# Side-chain changes in a nanobody against a Streptomyces glyoxalase-like domain-containing protein

The target is a glyoxalase-like domain-containing protein from Streptomyces: MSASTLAALDAPLLVLRVFSAEFAHLPAPTLGISAIVPDLLELSFHDDLAGFEAWRAALGFAPESVSYHEQSGGRTRVLTAQTGYAGAQVRLLGYAEIPARDGGRSRQGAGR

The starting nanobody, numbered sequentially along its chain: EVQLVESGGGLVQAGGSLRLSCVASGIIISTRLMAWYRQPPGNERDWVATIYKSVTLSADSVKGRFTVSRDNAKNTLYLQMNSLEPEDTATYYCWDRRGRIWGQGTLVTVSS

Computed backbone of the complex, before any changes:
């Protein structure tokens, strides 16, 4: 039925407890758990792709399994990896902003 | 070096019970997250149940019917399966994050 109680979040909460015990030495991510996507544990790094890489390696994501896209009109690069993990979904996100300093050059292409 | 060996599968009538075992070597399971998955014929593997320390979780489809447990002295994970339905027919696998290796599995067939 509907996910109306905290128990619906048991899987990502359990996985987070495991991560806190096993990976206490790793850089701290921004953590996300939401009743809207109740099986999802999100770990995100903002302008800290070294943190993203440390967790990618620890969680065993192959480098080629990391997907890439852009948001905010190409000003933000987003790296994403996701896998099922013992009843939860674990999503690792890395956000890196591309400076917009040379806005006049952003779409010029090959001249270089 | 890590090995997980499942056993205890077989043919059982609907409504019956079966207990699966997973003997682990190369790891100590008592403080690790361990899980059961199943692969129905012609389908992808589905998560069934998870145990971490004293906490257990089960997929909604088996909640109340299947119980995961372990015997730390025997380094063995169990899945007690009650009130079996034909839809429970699958090859059952135990899983450990570090091993990333699936064993041969044990086949459970539930006849009507």
């Amino acid at each position: 039925m509907s996910a109306s109680t905290l128990a619906a979040l048991d899987a990502p909460l359990l996985v987070l407890r495991v991560f806190s015990a096993e990976f206490a030495h790793l850089p701290a991510p921004t953590l996300g758990i939401s009743a809207i996507v109740p099986d999802l544990l999100e770990l995100s790094f903002h302008d800290d792709l070294a943190g993203f890489e440390a967790w990618r390696a620890a969680l065993g994501f192959a480098p080629e399994s990391v997907s890439y896209h852009e948001q905010s009109g190409g000003r933000t690069r987003v790296l994403t990896a996701q896998t099922g993990y013992a009843g939860a979904q674990v999503r690792l996100l890395g956000y890196a902003e591309i400076p917009a300093r040379d806005g006049g050059r952003s779409r010029q292409g090959a001249g270089r | 070096e890590v090995q997980l060996v499942e056993s205890g599968g077989g043919l059982v009538q609907a409504g019956g019970s079966l207990r699966l075992s997973c003997v682990a070597s190369g790891i100590i399971i008592s403080t690790r997250l361990m899980a059961w998955y199943r692969q129905p014929p012609g389908n992808e593997r589905d998560w069934v149940a998870t145990i971490y320390k004293s906490v257990t979780l089960s997929a909604d489809s088996v909640k109340g019917r299947f119980t995961v447990s372990r015997d730390n002295a025997k380094n063995t994970l169990y899945l007690q399966m009650n009130s079996l339905e034909p839809e429970d027919t699958a090859t059952y696998y135990c899983w450990d994050r570090r091993g990333r290796i699936w064993g041969q599995g044990t086949l459970v067939t539930v006849s009507s």

All structures and binding effects here are computational predictions that no experiment has checked.

## V55→Q

The binder's V55, in CDR2, rests against L14 on a target helix. Changing it to glutamine is predicted to boost binding. Q55 keeps the L14 contact and adds a hydrogen bond to the target's R17, probably because its longer side chain brings an acceptor within reach. This variant becomes the reference, the best design so far, on which further changes are made.

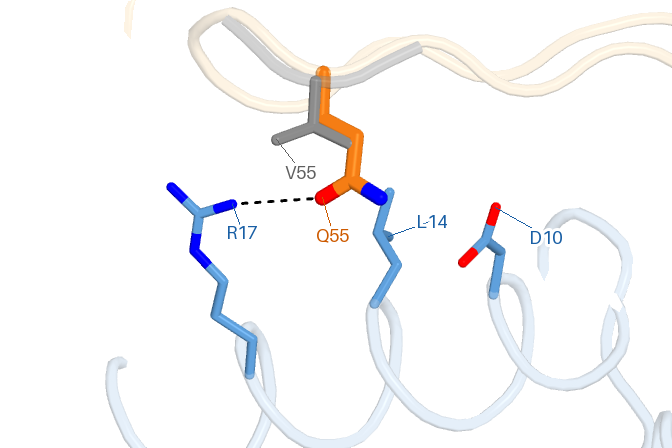
V55→Q beside target D10, L14 and R17, with the old side chain gray, the new one orange and the target's residues blue. In every panel, a dashed line is a polar contact in that particular model; the text goes by what most predictions agree on, which may be fewer bonds.

## Q55→M

Methionine replaces the glutamine that touches target L14 and hydrogen-bonds to R17. Predicted binding is reduced. M55 reaches both residues, but the hydrogen bond is gone, suggesting that length alone is insufficient and R17 favors a polar partner. Q55 stays.

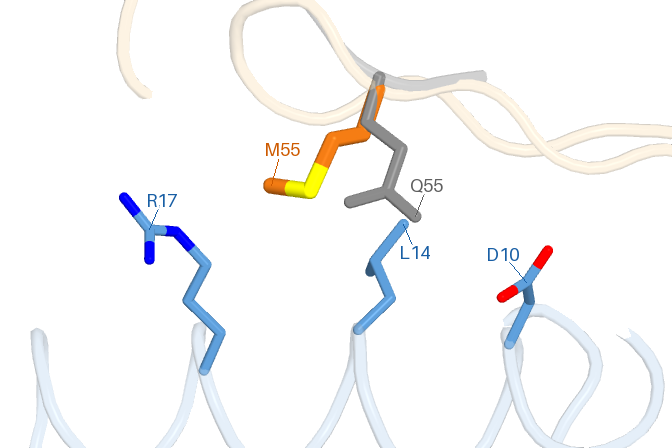
Q55→M with target D10, L14 and R17.

## W95→M/R97→Q

In CDR3, W95 lies against target Y85 and A86, while R97 forms a salt bridge with E22 and a backbone hydrogen bond with Y85. The variant is superior by the score and becomes the reference.

M95 has no lasting target contact. Q97 gives up the salt bridge but nestles against Y85 and A86, hydrogen-bonding to the A86 backbone, and the binder's R100 now reaches target G60. A snug polar contact may be worth more than an exposed ion pair, though neither change can be credited separately.

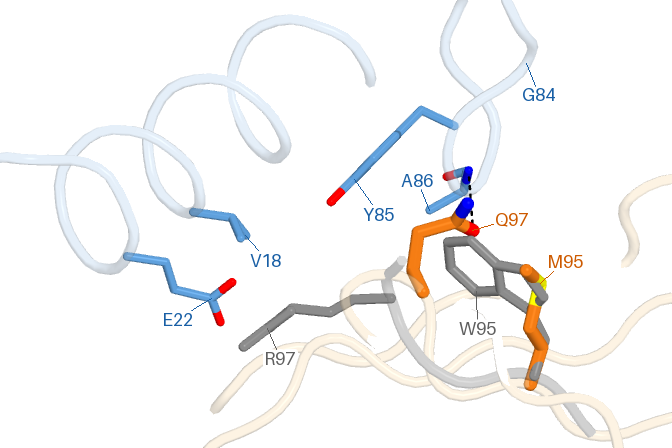
W95→M/R97→Q near target V18, E22, G84, Y85 and A86.

## T31→N

T31, in CDR1, only grazes target E22. With asparagine there, predicted binding is unchanged. N31 is just as peripheral, so exchanging small polar residues probably matters little here. The reference keeps T31.

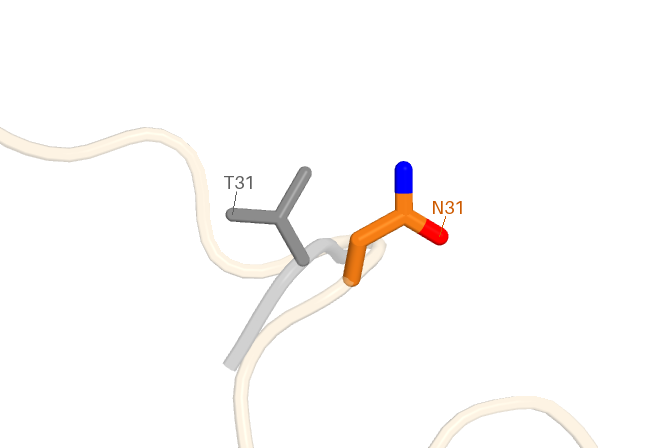
T31→N, with no target residue close enough to be drawn.

## Q55→F/Q97→F

Both binder glutamines combine packing with hydrogen bonding, Q55 to target R17 and Q97 to the A86 backbone. Replacing them with phenylalanine is predicted to diminish binding. The rings touch the same target residues but cannot supply those hydrogen bonds. That loss is the likely cost, although its division between the sites is unknown. Both glutamines remain.

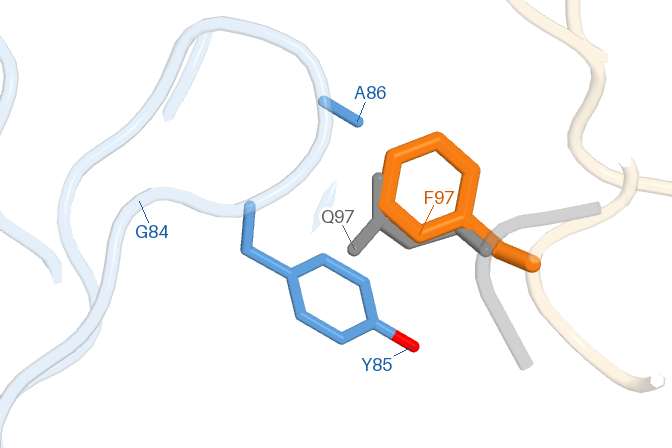
Q97→F beside target G84, Y85 and A86.

## L57→F/R98→Y

L57, in CDR2, covers D10, A11 and L14 on the target helix, and R98, in CDR3, brushes E22 and Y85. The pair of changes is predicted to be severely damaging and is dropped. F57 loses A11, while Y98 settles against E22 and F23. A flat ring may fit the helix less well than leucine, but the tyrosine could also be responsible.

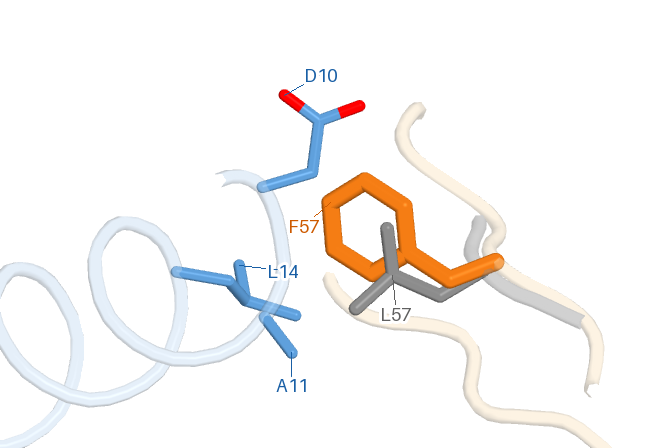
L57→F against target D10, A11 and L14.

## L33→I

L33, in CDR1, contacts target V18 and A86, spanning the helix and a neighboring loop. Isoleucine is predicted to be tolerated, scoring about the same. I33 also reaches L14 and Y85, yet the wider contact brings no clear gain. Either aliphatic isomer seems to fill this space adequately, and L33 is retained.

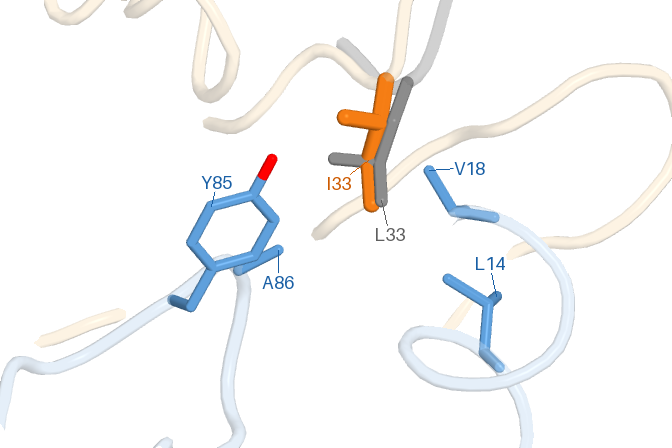
L33→I among target L14, V18, Y85 and A86.

## L33→Y/Y52→L

L33 touches target V18 and A86, and Y52, in CDR2, lies along L14, R17 and V18. When the two exchange residue types, predicted binding is sharply reduced. The variant cannot be placed reliably on the target, so there are no contacts to interpret. Crowding at 33 and lost helix coverage at 52 are both plausible. The reference stands.

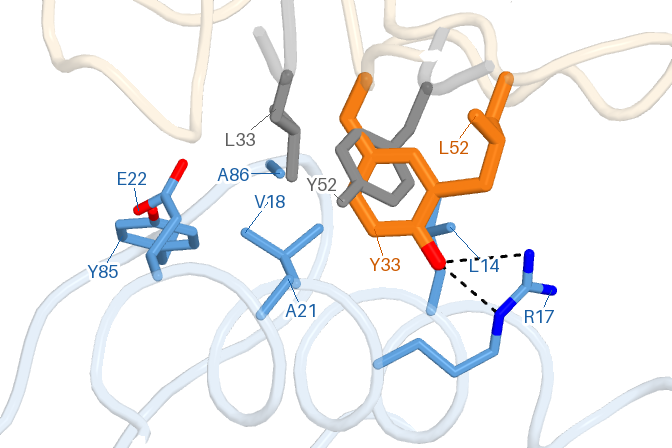
L33→Y/Y52→L with target L14, R17, V18, A21, E22, Y85 and A86.

## T50→G/R98→N

T50, in CDR2, touches target A86 and hydrogen-bonds to its backbone, whereas R98 only skims E22 and Y85. This variant is inferior by the score and is set aside. G50 loses steady contact with the target. N98 gains a hydrogen bond to Y85, and R100 gains one to the A58 backbone, but these apparently fail to make up for the missing threonine.

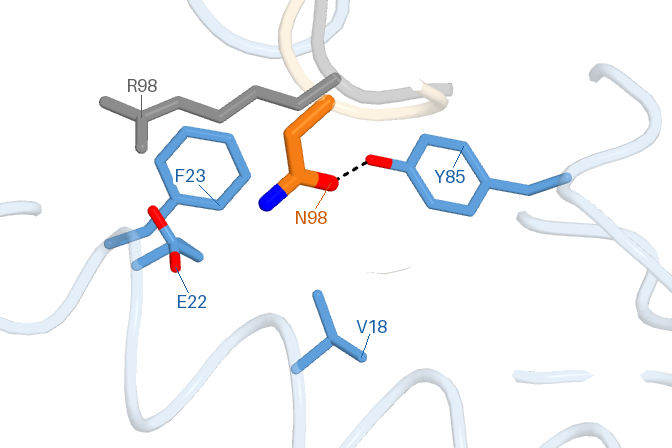
R98→N near target V18, E22, F23 and Y85.

## L33→H

Histidine takes the place of the leucine between target V18 and A86. The change is predicted to diminish binding greatly. H33 touches V18, Y85 and A86, but the binder's T50 loses its hydrogen bond to the A86 backbone. A rigid, polar ring probably suits this nonpolar space poorly and disturbs its neighbor. L33 stays.

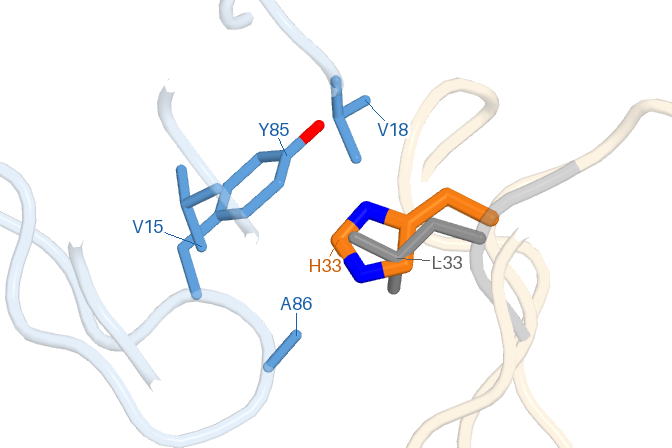
L33→H with target V15, V18, Y85 and A86.

## L33→K

The same leucine, next to target V18 and A86, now becomes lysine. Predicted binding is greatly reduced, and no dependable bound arrangement emerges. The likely difficulty is burying a charge among nonpolar groups, which strips away water without offering a compensating partner. The change is discarded.

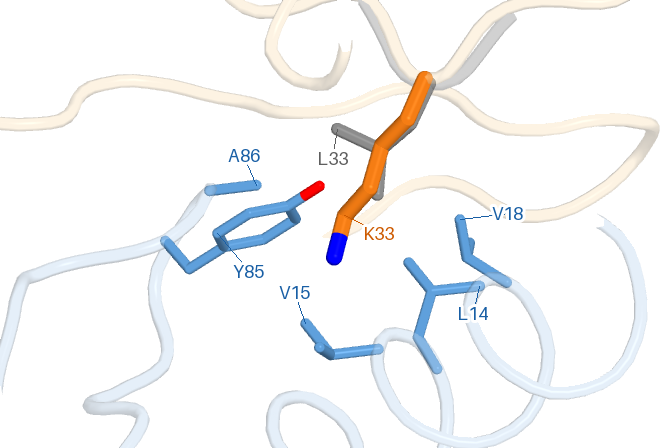
L33→K laid onto the reference's pose, with target L14, V15, V18, Y85 and A86.

## T50→I/Y52→F

T50 hydrogen-bonds to the target's A86 backbone, and Y52 covers L14, R17 and V18. These changes, each removing a hydroxyl, are together predicted to be highly damaging. I50 touches L14 and A86 without the hydrogen bond, while F52 leaves L14 and R17 and sits against V18 and A21. The lost bond and the shifted ring may both contribute. Neither change is kept.

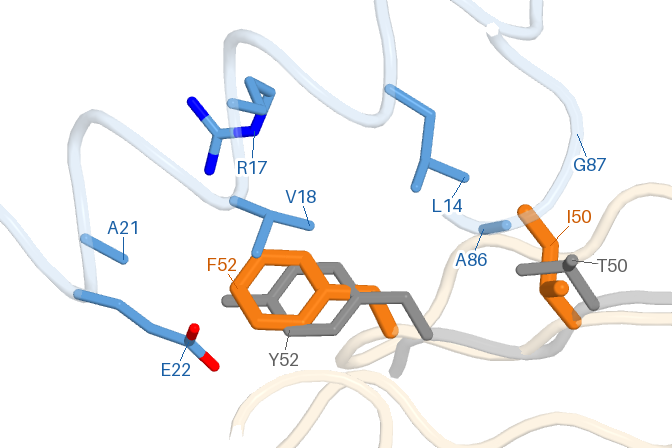
T50→I/Y52→F near target L14, R17, V18, A21, E22, A86 and G87.

## L57→R/R100→N

L57 sits against target D10, A11 and L14, and R100, in CDR3, touches G60. The variant is far inferior by the score and is not adopted. R57 keeps leucine's neighbors but forms no salt bridge with D10, N100 has no persistent contact, and the binder's Y52 loses L14. An unpaired charge on the helix, the shorter reach at 100, or both could explain the drop.

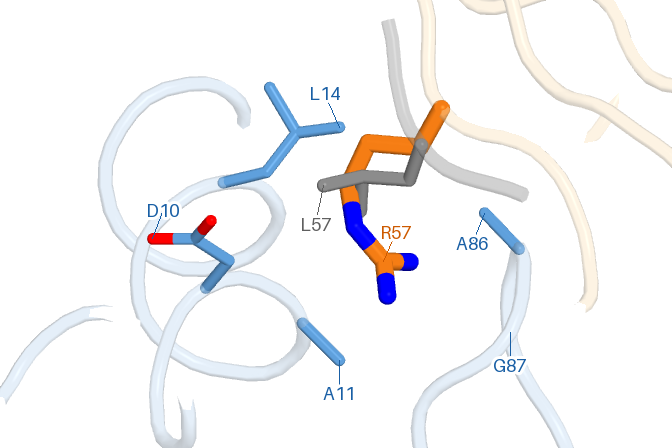
L57→R with target D10, A11, L14, A86 and G87.

## Y52→F/Q97→N

Y52 rests on target L14, R17 and V18, while Q97 touches Y85 and A86 and hydrogen-bonds to the latter's backbone. With both trimmed, predicted binding is strongly reduced, so the reference holds. F52 preserves the helix contacts, but N97 retains only Y85. Asparagine is one methylene shorter than glutamine and seems unable to reach A86. That is the visible loss, although the missing tyrosine hydroxyl may matter too.

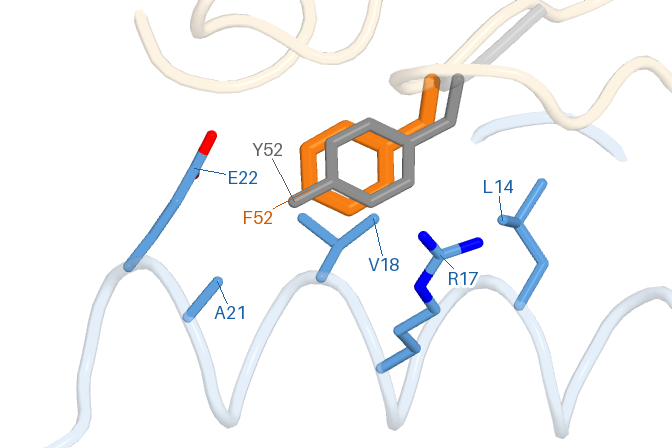
Y52→F beside target L14, R17, V18, A21 and E22.

## Y52→S/R98→N

Here serine replaces the ring lying on target L14, R17 and V18, and asparagine replaces the arginine at the fringe of E22 and Y85. The combination is predicted to diminish binding severely and is dropped. Its placement on the target is uncertain. Serine offers a hydroxyl but little surface, so it probably leaves the helix's nonpolar face uncovered.

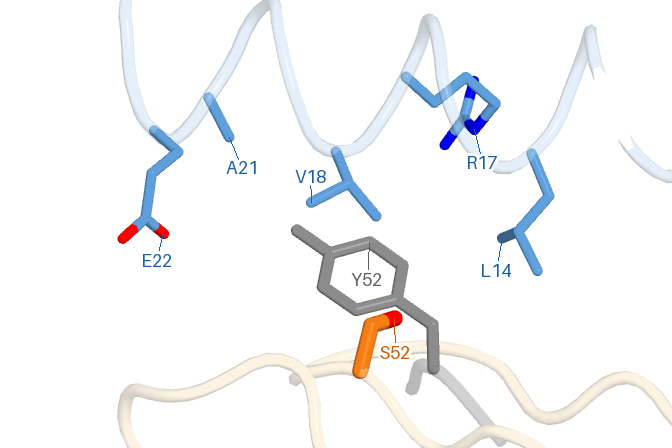
Y52→S with target L14, R17, V18, A21 and E22.

## R98→N

This time R98, with its faint contacts to target E22 and Y85, is changed alone. Predicted binding is essentially unchanged, and the reference keeps arginine. N98 touches F23 and hydrogen-bonds to Y85, perhaps gaining only as much as it gives up in bonds to water. This neutral result points to T50→G and Y52→S as the likely causes of the losses in the earlier pairings with N98.

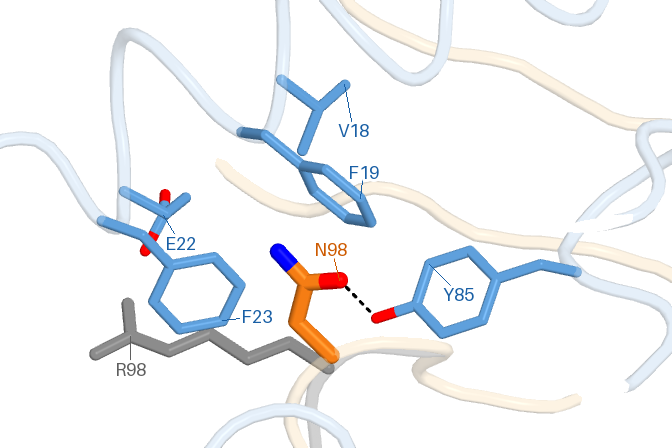
R98→N among target V18, F19, E22, F23 and Y85.

## Q55→E/R98→M

Q55 touches target L14 and hydrogen-bonds to R17, while R98 makes only glancing contact with E22 and Y85. The two changes together are predicted to be advantageous, and the variant becomes the reference.

E55 keeps L14 and forms a salt bridge with R17. M98 lies against V18, E22 and F23, where a flexible, nonpolar chain seems well suited. The binder's L33 also gains Y85, and R100 hydrogen-bonds to the A58 backbone. Charge pairing and added packing may both help, but no variant separates them.

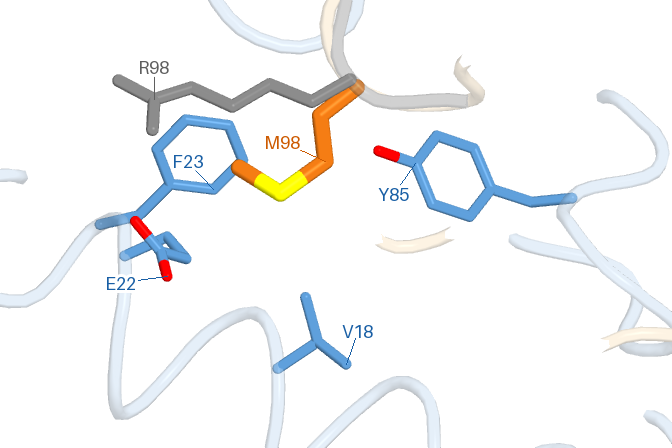
R98→M against target V18, E22, F23 and Y85.

## What the target wants from a binder

The last reference is the best design overall. It carries V55→E/W95→M/R97→Q/R98→M, has a confidently modeled interface, and is far superior to the start by the score.

Its sequence: EVQLVESGGGLVQAGGSLRLSCVASGIIISTRLMAWYRQPPGNERDWVATIYKSETLSADSVKGRFTVSRDNAKNTLYLQMNSLEPEDTATYYCMDQMGRIWGQGTLVTVSS

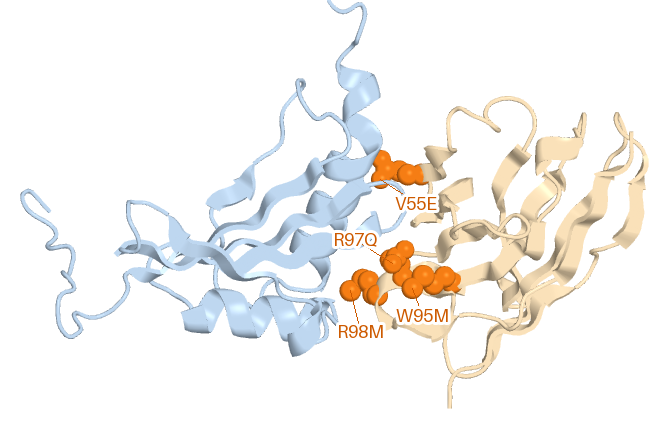
The final complex, with the target pale blue, the binder pale orange and the side chains that differ from the start as orange spheres.

Along the target helix from D10 to E22, the predictions favor nonpolar coverage with a polar partner for R17. The binder does well with leucine or isoleucine at 33, tyrosine at 52 and leucine at 57, although 52 and 57 were only changed in pairs. Position 55 favors glutamine or glutamate facing R17. Methionine at 98, reaching V18 and F23, belongs to the best combination.

At the target's Y85–G87 segment, the predictions favor hydrogen bonds to the A86 backbone, supplied by the binder's T50, Q97 and framework Y37. Framework W47 covers A86 and G87, though neither framework residue was varied. R100 adds contacts at target A58 and G60, while positions 31 and 95 have little direct role in the final interface.

The predictions argue against polar rings or charge at 33, nonpolar residues at 55, and small residues at 52. They also disfavor combinations that remove the hydrogen bonds made by 50 or 97, even when the new side chains still touch the target.